# Binder substitutions at a helical site on a DUF7660 protein

A tryptophan, grouped with a phenylalanine and tyrosines, marks the binding site on this target, a DUF7660 domain-containing protein from Pseudomonadota. Acidic and amide side chains surround this aromatic patch. The binder was a helical minibinder of 94 residues. All structures and effects described here are model predictions, untested by experiment.

Target sequence: MDLKLKTDTVSSRDDFIEFVDALRLDLSTNRTKWQNASLDDFLEALSAWVQDMDGYYLNNNLPIPTSPEWKTIAEMMLAAKFYE

Starting binder sequence: LRERLKEKKREVRLELKRRLEEAESREEAQAVADEVGVEAEEITEEVLAHPNDEALIQGLILFLEVEVGWIQKKGADTSGYRALLQRAQDVANQ

Predicted starting complex, target first:
Amino acid sequence: MDLKLKTDTVSSRDDFIEFVDALRLDLSTNRTKWQNASLDDFLEALSAWVQDMDGYYLNNNLPIPTSPEWKTIAEMMLAAKFYE
Amino acid sequence: LRERLKEKKREVRLELKRRLEEAESREEAQAVADEVGVEAEEITEEVLAHPNDEALIQGLILFLEVEVGWIQKKGADTSGYRALLQRAQDVANQ
């Protein structure tokens, strides 16, 4: 199961729920692969990512999100696993 | 290691973001990118000395991707940062 690939297929509310369940399972089974495994670290990373993420979309030639779609929120949560 | 690199990455990205926003010309933005790029390269070298730390490498990739995008928005040359990003991506794909 590749969480990045899973974010690419998120479009509906149900897709987002499945993503969050997969992310939670990943935390419980692959904790050492997380940069931000505590709630405090994860929330700090999420805030920083949302502040900075325009650079990511620009680099990848993607439109910068202007409103929170389910896919965008899933992408933010996955980035918060690693971003510092 | 991870905590020190986290703080160093944070300092570098905040410095780059602020100074790029303050830059009034493409030439000023280029100078900022060049100066901060020395630190970005040092961080990249240190992270890639640990090629089996997948989480650390993924964090580096996000760090570099954000900065490339910011520099590109200012019209400055991104080739140095893209080279660092490519090195990180190559290690991640091993």

In the starting model, binder helix 3 lay across the target's W49, Y56, F82 and Y83, while basic residues on helix 1 faced the target's D41, E44, D52 and E84. Each variant made one substitution in the working design, the best binder up to that point, and was compared with it.

## The loop edge and the aromatic patch

A55->V left predicted affinity about the same and was not kept. On helix 3, alanine had rested against the target's K33 and F82, and valine also reached W34 and Q35. Elsewhere, binder K6 lost its salt bridges to the target's D41 and E44, so gains and losses may have cancelled.

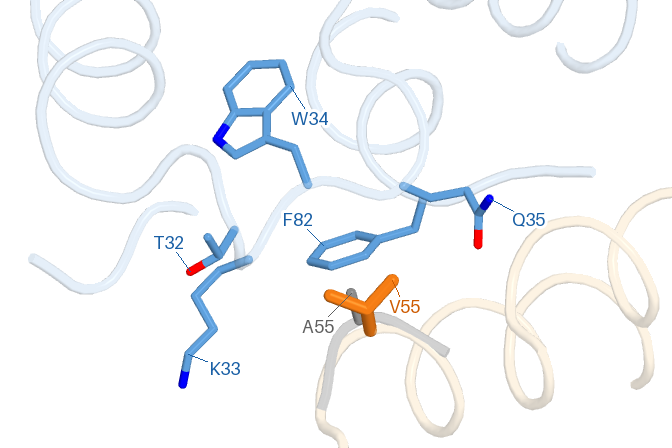
A55->V beside target K33, W34, Q35 and F82, with the old side chain in gray, the new one in orange and target residues in blue. The close-ups each come from a single predicted structure, whose polar contacts are dashed; the text goes by what most predictions agree on, which may be fewer bonds.

With R2->Y, predicted affinity held steady. The arginine, at the start of helix 1, had leaned on the target's Q35, which tyrosine only grazed. That contact appeared to matter little, and arginine stayed.

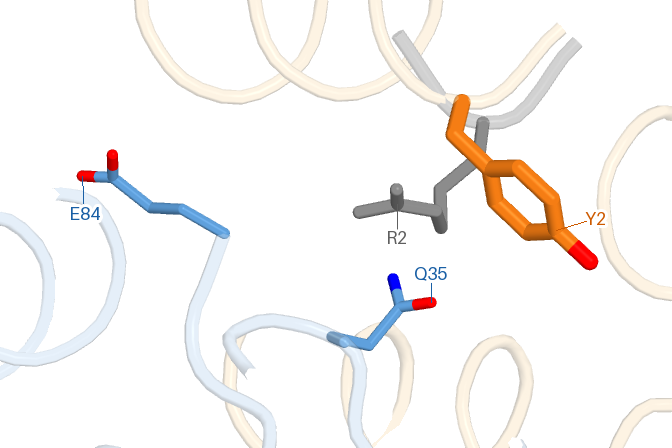
R2->Y with target Q35 and E84.

Predicted affinity fell sharply with L62->V. Leucine, in the middle of helix 3, had nestled among the target's W49, A79, F82 and Y83. The shorter valine still met the aromatic rings but no longer reached A79, which probably left this hydrophobic recess underfilled. Leucine was retained.

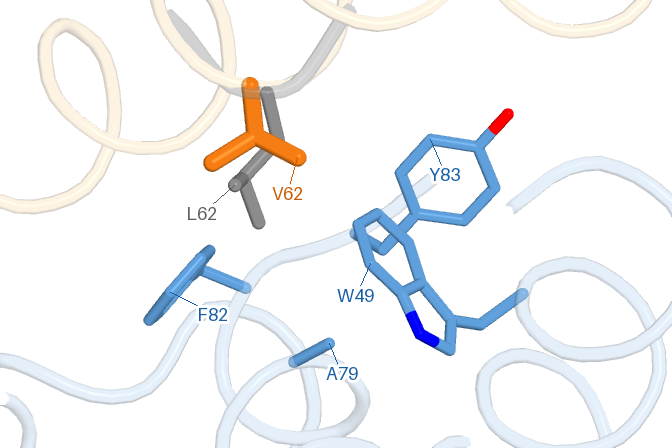
L62->V among target W49, A79, F82 and Y83.

## Along the helical face

L85->Y made no appreciable difference to predicted affinity. Leucine on helix 4 had only brushed the target's N59, whereas tyrosine formed a hydrogen bond with it. A bond in a peripheral position may offer little over the water it displaces, and the substitution was set aside.

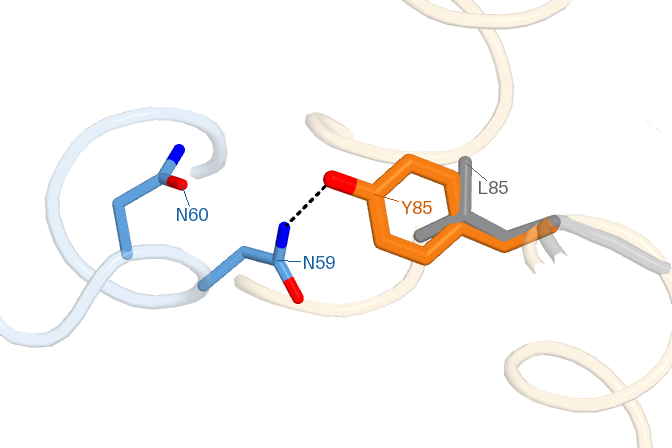
L85->Y near target N59 and N60.

K73->F lowered predicted affinity and was dropped. Both side chains lay against the target's L58, so the contacts did not explain the decline. One possibility is that lysine's positive charge suited this acidic target better than a neutral ring did.

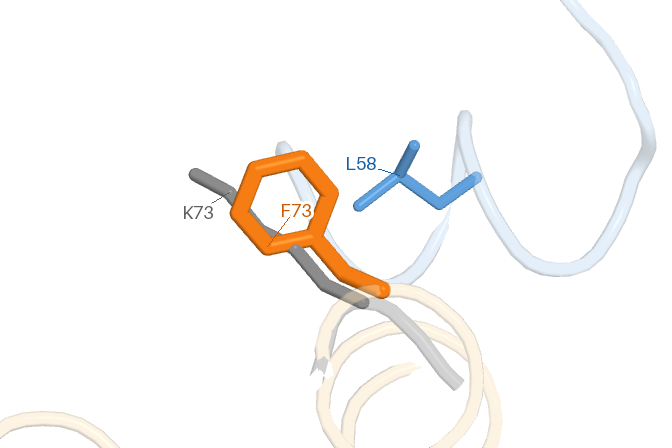
K73->F next to target L58.

For F63->Y, predicted affinity was essentially unchanged. Either ring made only marginal contact with the target's Y83, and the added hydroxyl found no partner on the target. The working design kept phenylalanine.

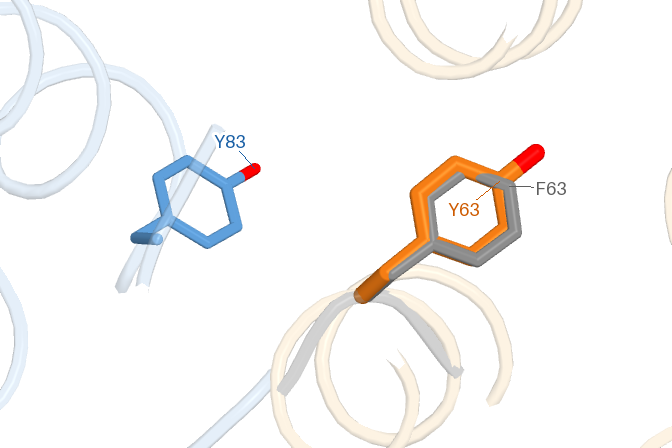
F63->Y alongside target Y83.

A large fall in predicted affinity followed V68->Y. Tyrosine sat against the target's N59 as valine had, but the hydrogen bond from binder R82 on helix 4 to N59 disappeared. The bulky ring may have crowded the binder side chains around that asparagine, and valine remained.

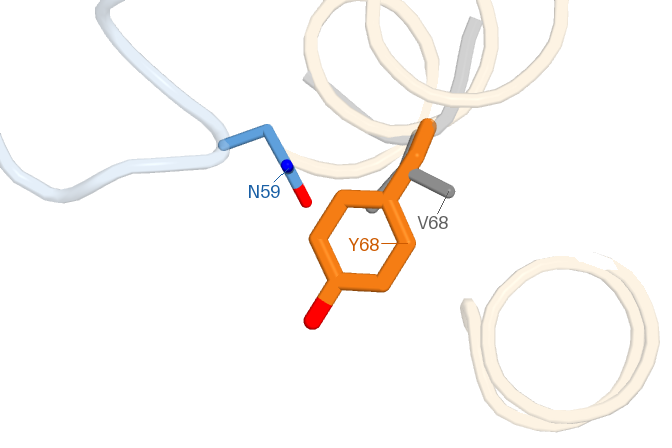
V68->Y at target N59.

G69->S also cut predicted affinity steeply and was rejected. Glycine had let helix 3 skim the target's G55, L58 and N59, whereas serine pressed directly on G55. The salt bridges from binder K6 to target E44 and binder E54 to target K33 were lost, although binder R10 gained one with E44. These distant changes suggested that even a small side chain here shifted the whole binder.

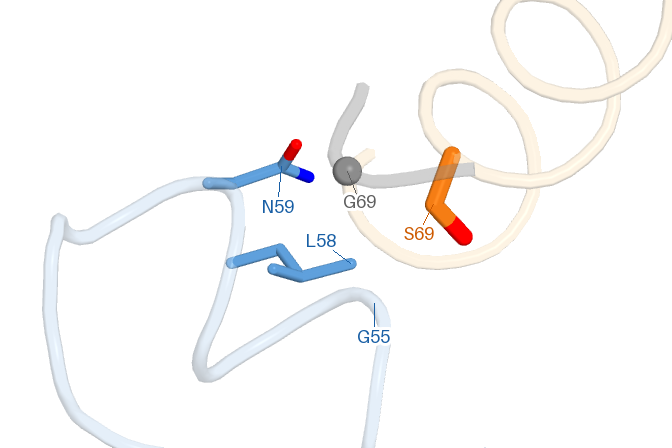
G69->S opposite target G55, L58 and N59.

Predicted affinity declined with E65->V. Glutamate had lain against the target's Y56 while hydrogen bonding to N60. Valine touched Y56 and N59 but had no polar group to offer, and the missing bond was a plausible cause. The substitution was not carried forward.

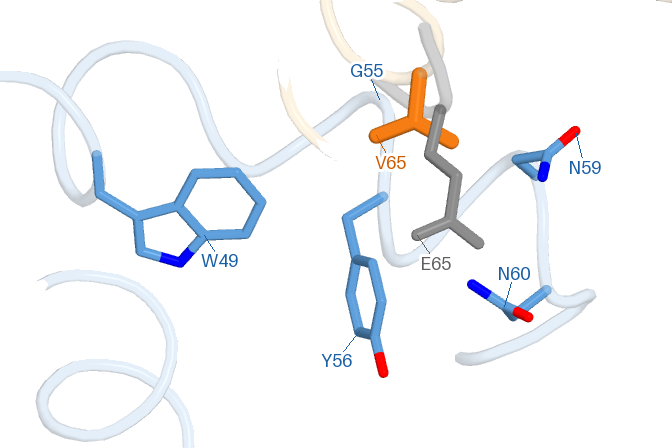
E65->V with target Y56, N59 and N60.

## Helix 1 and the acidic border

R13->K raised predicted affinity, and this variant became the working design. Lysine preserved arginine's salt bridge to the target's D52 and its hydrogen bond to the backbone of E84, while a hydrogen bond to Y83 replaced simple contact with that residue. Its compact charged tip may have fitted among these groups better than the broad guanidinium. Binder R2 also gained hydrogen bonds to the target backbone at T32 and W34.

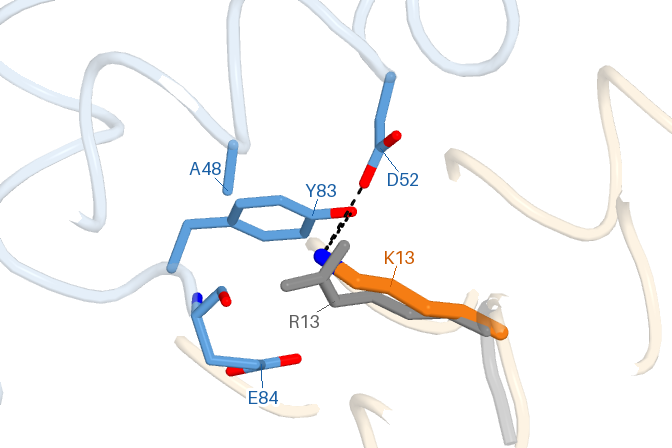
R13->K near target D52, Y83 and E84.

R2->A had little effect on predicted affinity and was not adopted. Alanine gave up the backbone bonds to the target's T32 and W34 and came only faintly into contact with Q35. Together with the tyrosine result, this implied that position 2 contributed little, and that its bonds were unlikely to explain the gain from lysine at 13.

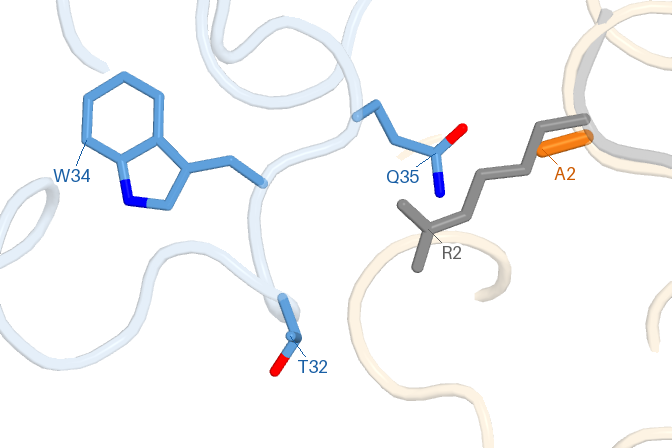
R2->A by target T32, W34 and Q35.

With V66->E, predicted affinity dropped heavily. Valine on helix 3 had fitted against the target's W49, D52 and Y83. Glutamate gained a hydrogen bond to Y83 but brought its negative charge close to that of D52. Repulsion and the cost of burying a carboxylate beside aromatic rings probably outweighed the new bond, and valine was kept.

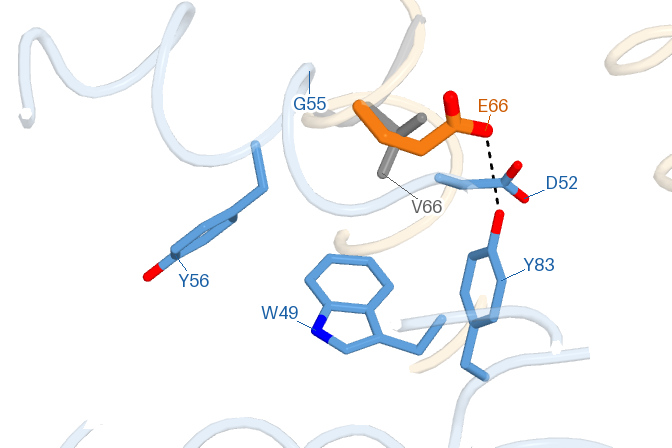
V66->E among target W49, D52 and Y83.

K17->Y reduced predicted affinity, so lysine stayed. In the working design this helix 1 lysine made only glancing contact with the target's Q51 and D52. Tyrosine settled against D52, and binder W70 exchanged its side-chain contact there for a bond to the D52 backbone. Removing a positive charge near the aspartate, or disturbing W70, could account for the fall.

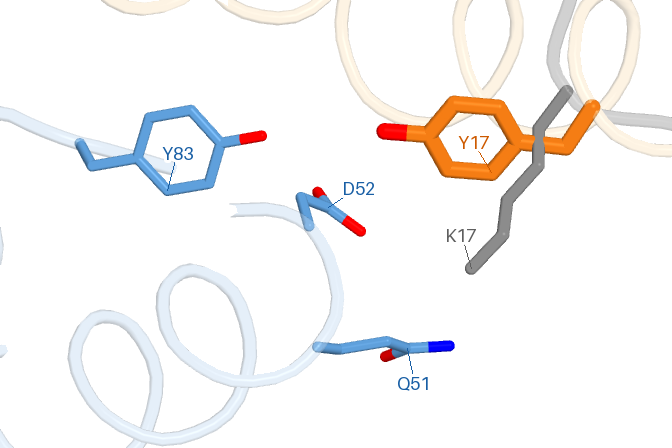
K17->Y near target Q51, D52 and Y83.

## The ends and middle of helix 3

Predicted affinity was much the same with Q72->F. Glutamine had hydrogen bonded to the backbone of the target's L58, while phenylalanine made no persistent contact with the target. This outlying bond therefore seemed dispensable, but the substitution offered no advantage and was left out.

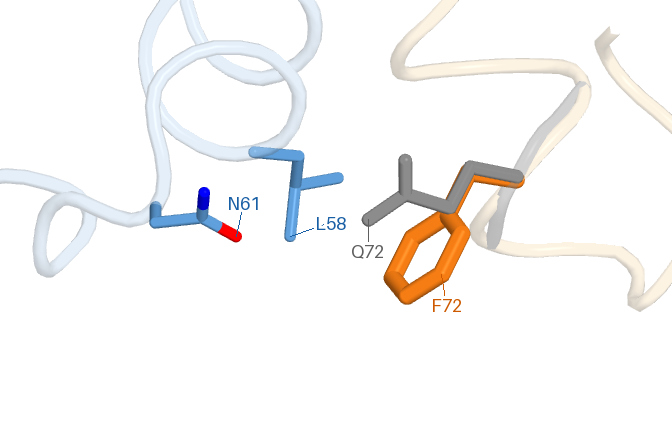
Q72->F near target L58 and N61.

A55->L produced a steep fall in predicted affinity and was discarded. Alanine had by then been touching the target's K33, W34 and F82. Leucine kept K33 and W34 and added Q35, but lost F82. Because valine had been tolerated here in the starting design and had kept F82, the space probably accommodated a short branched side chain but not a longer one.

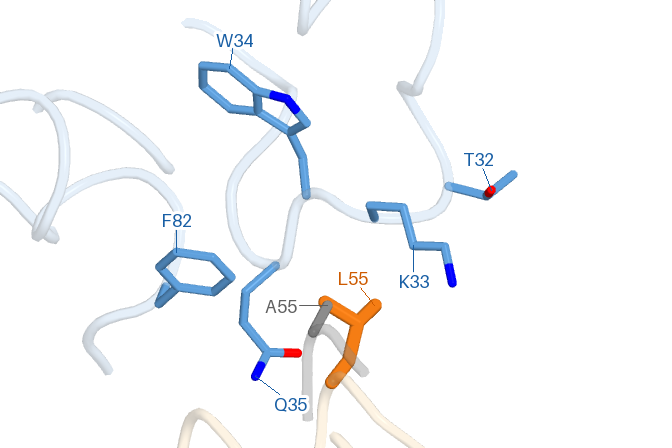
A55->L with target K33, W34, Q35 and F82.

Predicted affinity rose with E65->N, which was taken into the working design. Like the glutamate it replaced, asparagine lay against the target's Y56 and hydrogen bonded to N59 and N60, so these contacts alone did not explain the gain. Shedding a negative charge opposite an acidic target may have helped. Valine had also removed the charge, but asparagine did so while keeping the hydrogen bonds.

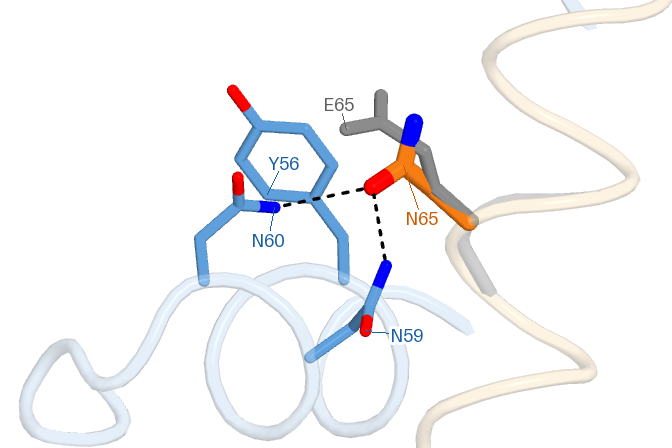
E65->N beside target Y56, N59 and N60.

L62->Q lowered predicted affinity greatly and was not retained. Glutamine kept leucine's contacts with the target's W49, A79 and Y83, touched F82, and added hydrogen bonds to the backbone of A79 and Y83. Those bonds apparently did not repay the cost of stripping water from an amide in a nonpolar recess. Taken with valine, this suggested that the position needed both reach and hydrophobicity.

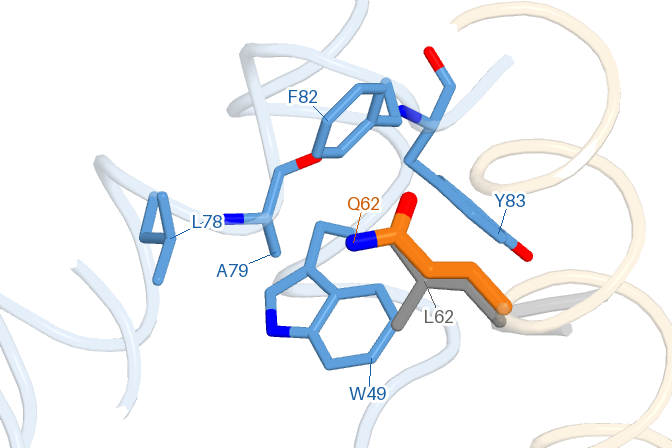
L62->Q among target W49, A79, F82 and Y83.

## The resulting complex

The best design overall carried R13->K and E65->N. Its predicted affinity was far above that of the starting binder, and its interface was modelled with confidence.

Final binder sequence: LRERLKEKKREVKLELKRRLEEAESREEAQAVADEVGVEAEEITEEVLAHPNDEALIQGLILFLNVEVGWIQKKGADTSGYRALLQRAQDVANQ

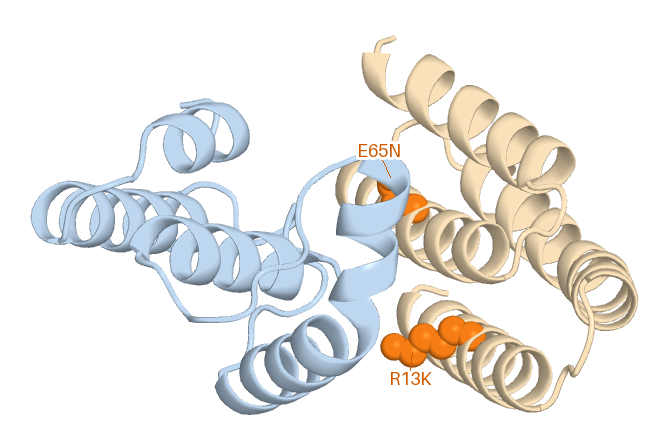
The whole final complex, with the target in pale blue, the binder in pale orange and the side chains that differ from the start as orange spheres.

## What the predictions favor at this site

The predictions favored a snug nonpolar center on binder helix 3. Leucine at 62 reached into the recess formed by the target's W49, A79 and Y83, with valine at 66 beside it. Shortening or adding polarity at 62, or placing an acid at 66, was strongly disfavored, even when new hydrogen bonds formed.

Small residues were preferred where the chains ran close: glycine at binder position 69 opposite the target's G55, valine rather than tyrosine at 68, and alanine or valine rather than leucine at 55. At binder position 65, a neutral amide able to bond with the target's N59 and N60 did better than an acidic or nonpolar side chain.

Around this center, the models favored positive charge. Lysine at binder position 13 bridged the target's D52 and Y83 and outperformed arginine, while the lysines at 17 and 73 did better than aromatic replacements. Binder positions 2, 63, 72 and 85 tolerated the substitutions tried but gained nothing from them. The main things to avoid, on these predictions, are added bulk at the close approaches, polar groups in the hydrophobic recess and negative charge near the target's D52.